Q: The target is a MarR family winged helix-turn-helix transcriptional regulator from Apilactobacillus kunkeei: MHPTNLQNNLISMQISVIDFLTLFKDQEMFQKDIEHEFNIRRSTASTLLKRMEDKGLIRRAESNKDARQKQVILTDLAVQYEDDIQKFKVETQQQIHSFLSDEEYASLESSLDKIIKHMGD

The starting nanobody, numbered sequentially, is: QVQLQESGGGLVQAGGSLRLSCAASGSTSSIYLMGWYRQAPGKEREFVAAITRGGIKKYADSVKGRFTISRDNAKNTVYLQMNSLKPEDTAVYYCAVSSSFVTRERYWGQGTQVTVSS

Computed backbone of the complex, before any changes:
Amino acid sequence: MHPTNLQNNLISMQISVIDFLTLFKDQEMFQKDIEHEFNIRRSTASTLLKRMEDKGLIRRAESNKDARQKQVILTDLAVQYEDDIQKFKVETQQQIHSFLSDEEYASLESSLDKIIKHMGD
Amino acid sequence: QVQLQESGGGLVQAGGSLRLSCAASGSTSSIYLMGWYRQAPGKEREFVAAITRGGIKKYADSVKGRFTISRDNAKNTVYLQMNSLKPEDTAVYYCAVSSSFVTRERYWGQGTQVTVSS
Repeated sequence: MHPTNLQNNLISMQISVIDFLTLFKDQEMFQKDIEHEFNIRRSTASTLLKRMEDKGLIRRAESNKDARQKQVILTDLAVQYEDDIQKFKVETQQQIHSFLSDEEYASLESSLDKIIKHMGD
Repeated sequence: QVQLQESGGGLVQAGGSLRLSCAASGSTSSIYLMGWYRQAPGKEREFVAAITRGGIKKYADSVKGRFTISRDNAKNTVYLQMNSLKPEDTAVYYCAVSSSFVTRERYWGQGTQVTVSS
């Protein structure tokens, strides 16, 4: 894997974890939930979460439901970070659509979906 | 481009059960969240239940304990088991799916009618 591609994958994974935790902010979420949800090994999840914690995107807290595990909780910084990313995605998609015909845009989406599907397998 | 096909709606007596199904086809590789919404006559569409690819579930308070969501990732199909149905559960039920990157980009089914008579 090219170093740039690995770095981009880790950033994309961090965004996906923020999105996941945002969707389920009304429940206690643990590292095991992230391991299972993203189908990654414990060591990979530990590294990912440590990096996010070092960036101030998450914190650990005691659980009311399971004293053996600590909750993974989004910080206010992560919430703002997610909002900024979503805004950027929408603006970028709109800009790309303004350059392309509807047919060209649909073709691009189809091609990208095929690439993602094959890479995910 | 995701196509959703719902089934399982119908007429049922209060206290009864129904099971809704929704199969996704097309560009399904990015589907992360699958779920159900409902819209009663004269009301806004409201959230019912959702389930992630990893099986983490979320329910509206009004259906907790009565409804169970599940999914079959191999078939890209989500299910809603509705037990102890009440007349206030009467609505058109819509299947919805979204990608892991853009929660606002959501695909909707055409809806299936559930009618609960007293």

A: Every structure and effect here is a computed prediction, with no laboratory measurement behind it.

Q: The first candidate is Arg53→His in the binder's CDR2. The starting design has no reliable pose, so Arg53's contacts are unknown. Would predicted binding be unaffected?

A: Yes, essentially. The pose remains uncertain, and the start stays as the working design.

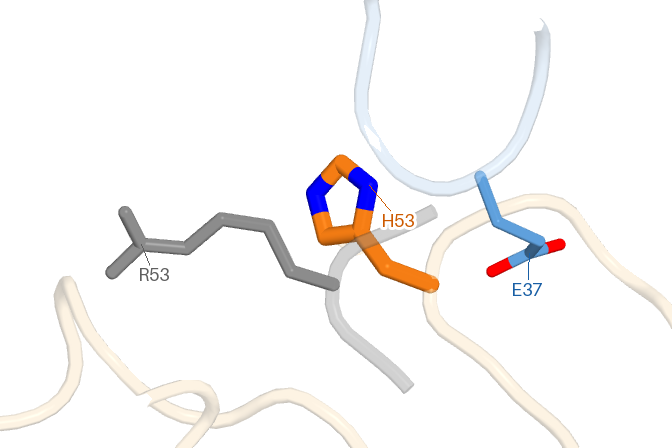
Arg53→His near target Glu37, with the old side chain gray, the new one orange and target residues blue. The close-ups each come from a single predicted structure, whose polar contacts are dashed; the description keeps to bonds found in a majority of the models.

Q: Is Arg104→Asp in CDR3, whose contacts are also unknown, deleterious?

A: Yes, predicted binding falls. The charge reverses, but there is no dependable pose to explain the loss.

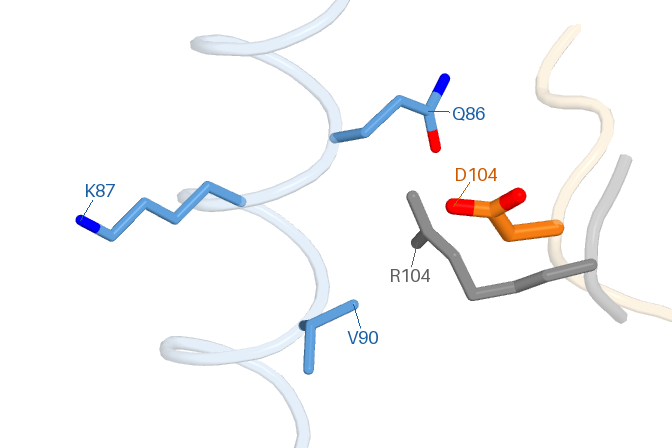
Arg104→Asp with target Gln86, Lys87 and Val90.

Q: Suppose Lys58→Leu were present in CDR2, again with no known partner. Would this be a poorer binder?

A: Yes, a poorer one in the model, which still cannot place it. Lysine stays.

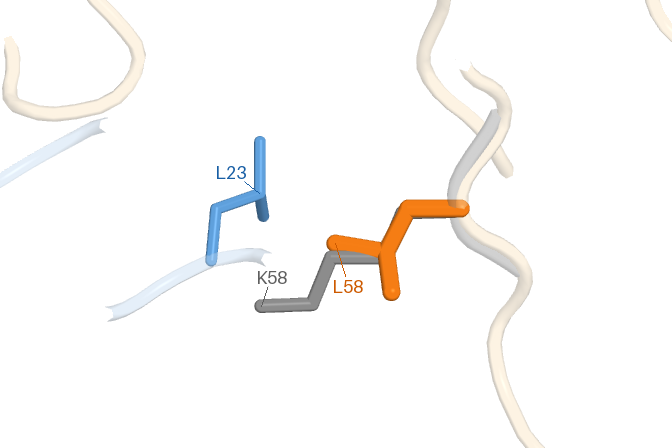
Lys58→Leu with target Leu23.

Q: Would you expect Ser27→His, at an equally unplaced CDR1 position, to help?

A: No, predicted engagement seems unaffected, and the pose is unresolved.

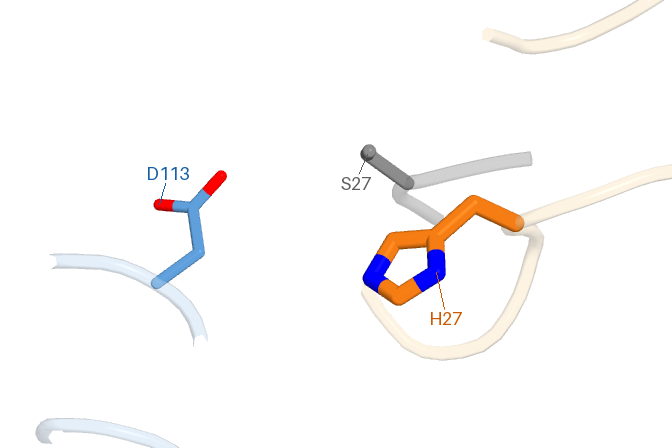
Ser27→His with target Asp113.

Q: Would Arg104→Gly, removing that side chain altogether, leave binding unaffected?

A: No, it is predicted to drop. With no trustworthy contacts, the cause is unclear.

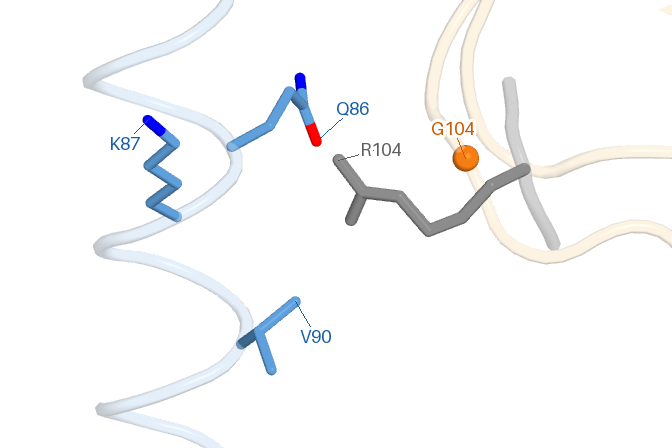
Arg104→Gly with target Gln86, Lys87 and Val90.

Q: Is pairing Ser29→Ile with Leu33→Phe, both in CDR1 and without known contacts, deleterious?

A: Yes, in the prediction. No clear pose emerges, and neither mutation can be singled out.

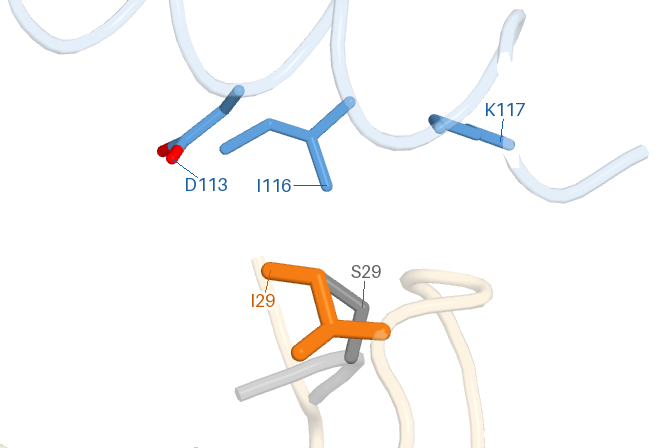
Ser29→Ile with target Asp113, Ile116 and Lys117.

Q: Suppose CDR3 carried Val102→Ser, where valine's contacts are unknown. Would the binder be poorer?

A: No, it is predicted to be better, and this becomes the working design. A credible pose appears, with Ser102 grazing target Asp19 and Glu82. A small polar group may suit those acidic neighbors better than hydrophobic valine.

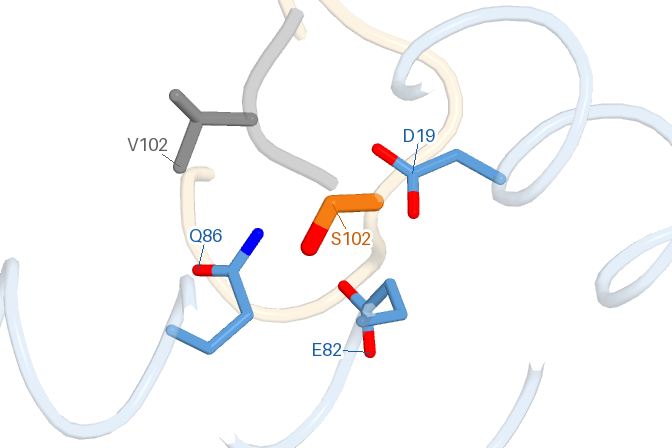
Val102→Ser with target Asp19, Glu82 and Gln86.

Q: Tyr32 in CDR1 makes no consistent target contact. Would you expect Tyr32→Lys to help?

A: Yes, the predicted gain is large, and Lys32 joins the working design. It has no consistent contact either, so the effect may be indirect, perhaps through loop shape or overall charge.

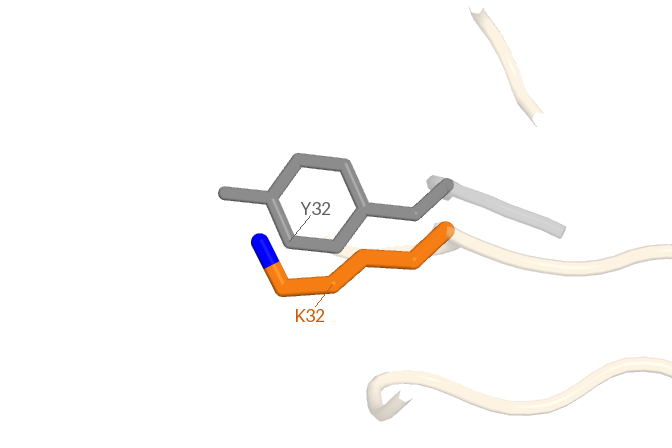
Tyr32→Lys, with no target residue close enough to draw.

Q: Phe101 in CDR3 rests against target Asp19, Phe20, Leu23 and Phe38. Would Phe101→Leu leave binding unaffected?

A: No, predicted binding drops. Leucine keeps all but Leu23, while binder Ile56 loses target Met29, Asp33 and Glu37. A flat ring probably fits against the target's phenylalanines better.

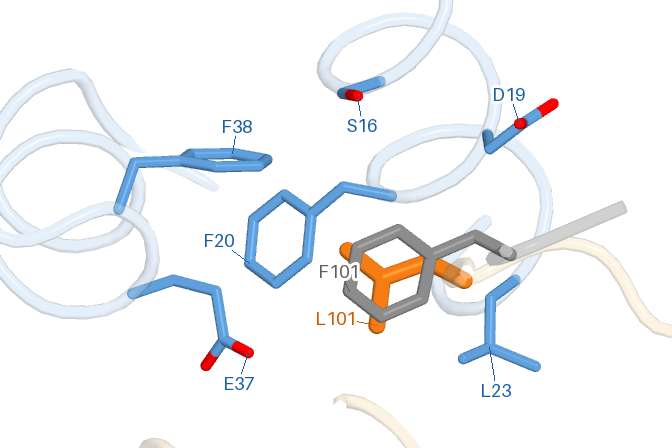
Phe101→Leu with target Asp19, Phe20, Leu23 and Phe38.

Q: Ser29 lies against target Lys117. Is Ser29→Arg deleterious?

A: No, it is computed to be neutral and is not kept. Arginine only brushes target Gly120 and Asp121, suggesting a peripheral position.

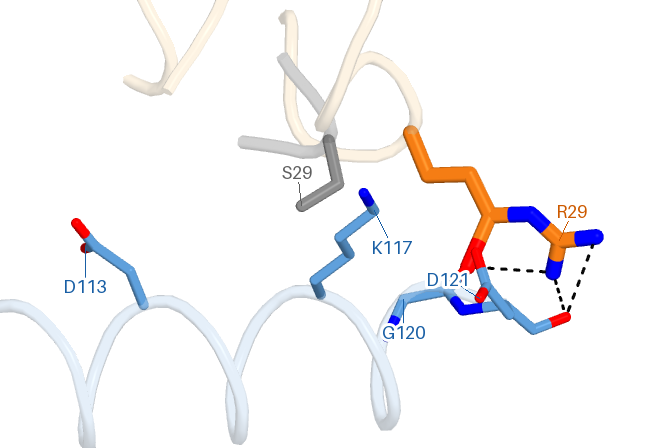
Ser29→Arg with target Lys117, Gly120 and Asp121.

Q: Suppose Phe101→Tyr were present at that patch around target Phe20 and Phe38. Would the binder be poorer?

A: No, about as good in the model, so phenylalanine stays. Tyrosine gives up target Leu23 but hydrogen-bonds to target Glu37, which binder Ile56 stops touching. Keeping the aromatic ring seems to be what counts.

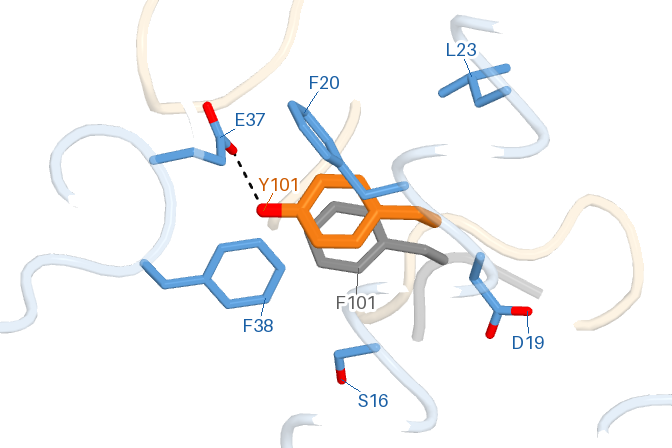
Phe101→Tyr with target Phe20, Leu23, Glu37 and Phe38.

Q: Gly54 in CDR2 hydrogen-bonds through its backbone to target Glu37. Would you expect Gly54→Ser to help?

A: No, predicted engagement hardly changes, and glycine stays. Serine keeps that bond and adds another to Glu37, but binder Ile56 loses target Asp33 and Glu37. Gains and losses may cancel.

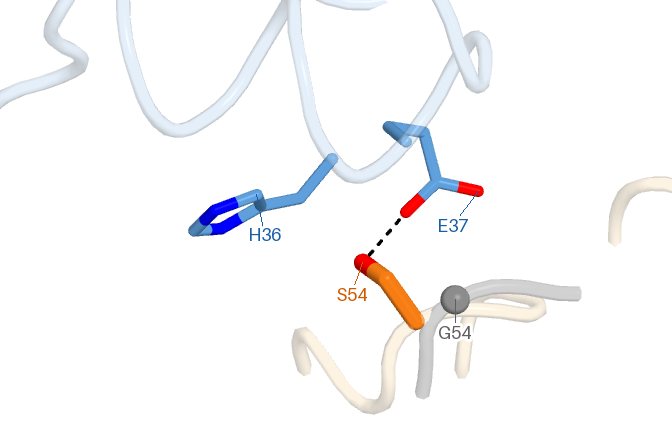
Gly54→Ser with target His36 and Glu37.

Q: Lys58 hydrogen-bonds to the backbone of target Leu23 and leans on Phe24, while Ser102 skims target Asp19 and Gln86. Would Lys58→Asn with Ser102→Tyr leave binding unaffected?

A: No, predicted binding drops sharply. Yet Asn58 keeps both contacts, and Tyr102 presses on both its partners, hydrogen-bonding to Gln86. Binder Phe101 loses target Leu23. Tyrosine's bulk might disturb CDR3, but either mutation could be responsible.

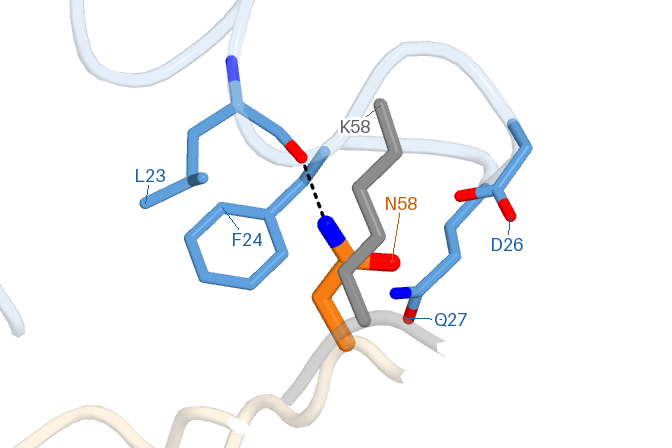
Lys58→Asn with target Leu23, Phe24, Asp26 and Gln27.

Q: Ser30 in CDR1 has no lasting target contact. Is Ser30→Asn deleterious?

A: No, it is predicted to be neutral and is set aside. Asparagine finds no partner either.

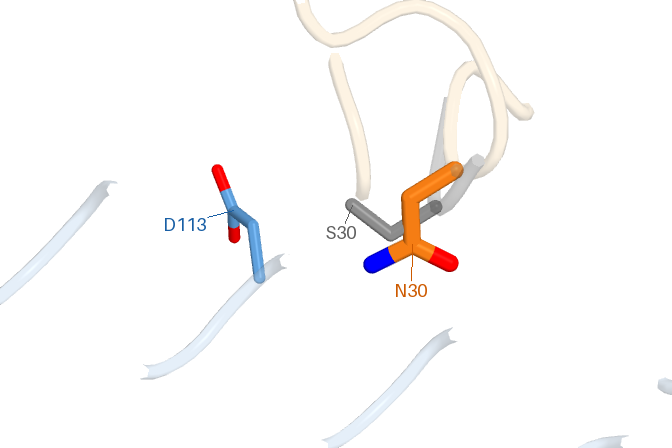
Ser30→Asn with target Asp113.

Q: Suppose Gly26→Asn were present, at another CDR1 position without a regular contact. Would the binder be poorer?

A: No, the prediction is about the same, and glycine stays. Asparagine just reaches target Lys117, and binder Phe101 slips off target Leu23, apparently at little cost.

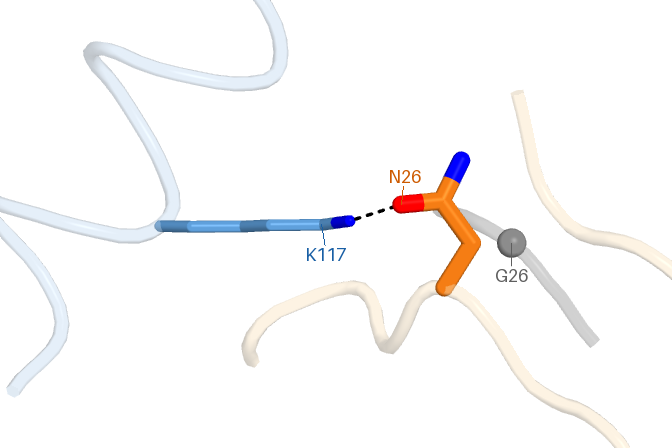
Gly26→Asn with target Lys117.

Q: Would you expect Phe101→Val to help where the ring meets target Asp19, Phe20, Leu23 and Phe38?

A: No, it should hinder engagement severely, and the model no longer settles on a pose. Valine is probably too short to cover this patch, which suggests the ring anchors the interface.

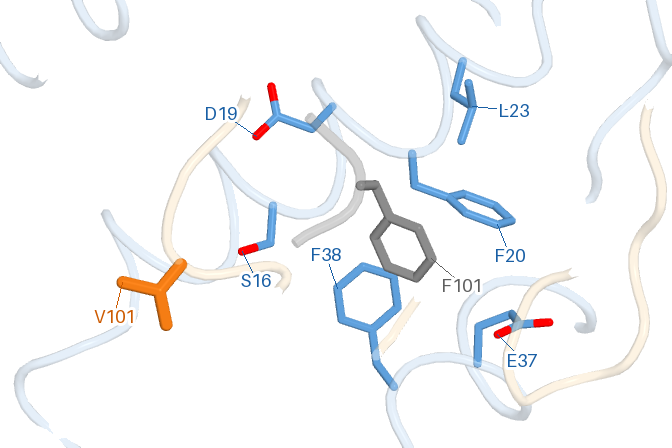
Phe101→Val with target Asp19, Phe20, Leu23 and Phe38.

Q: Arg104 now lies against target Gln86 and hydrogen-bonds to it. Would Arg104→Ser leave binding unaffected?

A: Yes, essentially, as modelled, and arginine stays. Serine holds no target contact, so that bond looks dispensable. Aspartate and glycine hurt the starting design, but whether the residues or the background explain the difference is unclear.

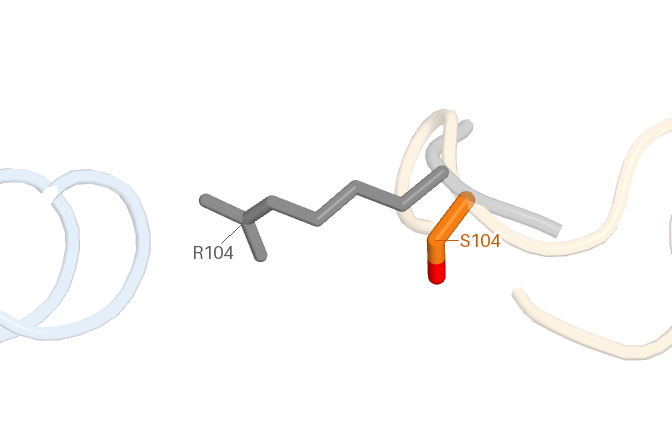
Arg104→Ser, with no target residue close enough to draw.

Q: In CDR2, Thr52 sits against target Phe24 and Glu37, hydrogen-bonding to the latter, and Arg53 grazes Glu37. Is Thr52→Tyr with Arg53→Pro deleterious?

A: Yes, the predicted loss is large. Tyr52 adds target Phe20 and Leu23 but lacks the hydrogen bond, and Pro53 still grazes Glu37. The pose shifts, and binder Lys57 and Phe101 lose target Gln27 and Asp19, respectively. Tyrosine's size or proline's rigidity could be the cause.

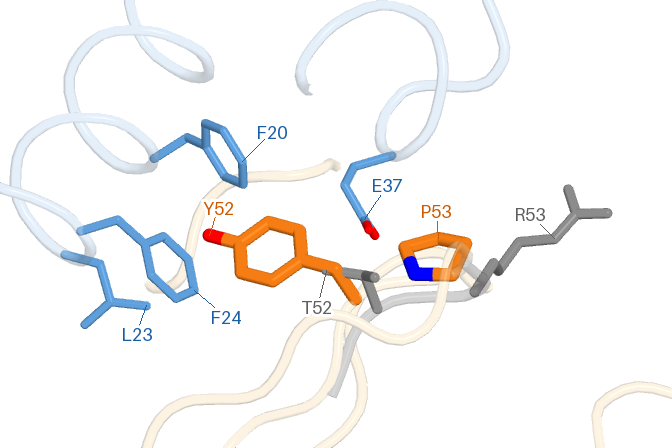
Thr52→Tyr and Arg53→Pro with target Phe20, Leu23, Phe24 and Glu37.

Q: Suppose Thr52→Val, at that same site by target Phe24 and Glu37, came with Ser99→Asn in CDR3, where serine has no stable contact. Would the binder be poorer?

A: No, a better one by prediction, and both mutations are kept. Val52 loses the hydrogen bond but touches target Phe20, Phe24 and Glu37, while binder Arg53 gains a backbone bond to Glu37. Asn99 has no stable contact. Valine may suit the aromatic surface by being threonine's size but nonpolar, though the two mutations' effects cannot be separated.

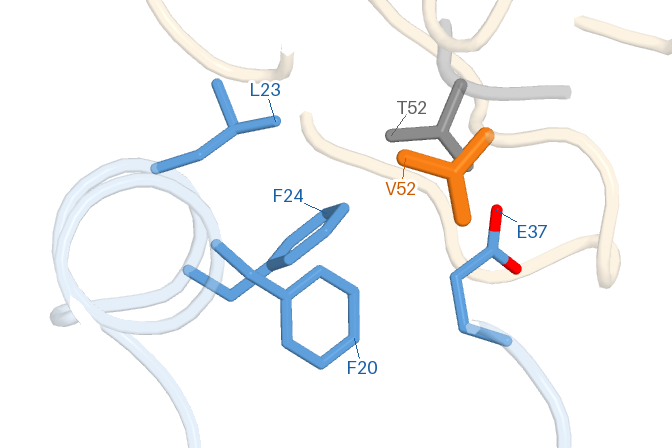
Thr52→Val with target Phe20, Leu23, Phe24 and Glu37.

Q: Which design is best overall?

A: The one carrying Tyr32→Lys, Thr52→Val, Ser99→Asn and Val102→Ser, which has a confident modelled interface and is predicted to bind far better than the start: QVQLQESGGGLVQAGGSLRLSCAASGSTSSIKLMGWYRQAPGKEREFVAAIVRGGIKKYADSVKGRFTISRDNAKNTVYLQMNSLKPEDTAVYYCAVSNSFSTRERYWGQGTQVTVSS

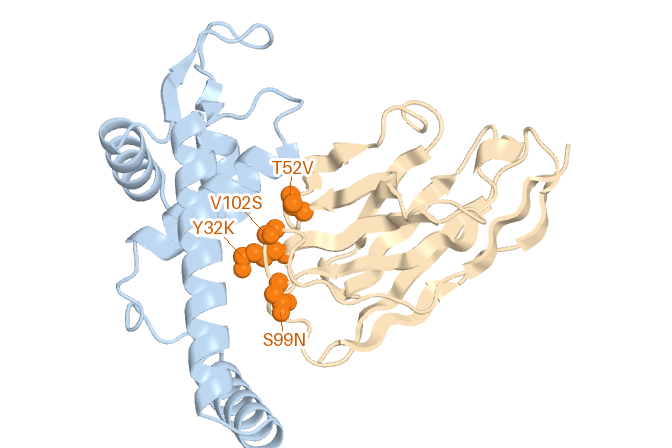
The final complex, with the target pale blue, the binder pale orange and side chains that differ from the start as orange spheres.

Q: What does this target want from a binder?

A: The predictions favor covering its hydrophobic patch of Phe20, Leu23, Phe24 and Phe38. Binder position 101 does best with an aromatic ring, phenylalanine or tyrosine. Compact Val52 sits beside it on target Phe20 and Phe24, with binder Leu33, Ile56 and Lys58 extending the coverage.

Polar contacts surround that core. The backbones of binder Arg53 and Gly54 bond to target Glu37, and that of Lys57 to target Gln27, while binder Lys58 bonds to target Leu23's backbone. Binder Arg104 forms a salt bridge with target Glu82, although serine was tolerated there earlier.

The predictions also favor small, polar serine at 102 and lysine at 32, despite little or no direct contact. They argue against leucine or valine at 101, the Tyr52–Pro53 and Asn58–Tyr102 pairs and, at least in the starting design, Asp104, Gly104, Leu58 and the Ile29–Phe33 pair. Extra hydrogen bonds alone bring no predicted gain.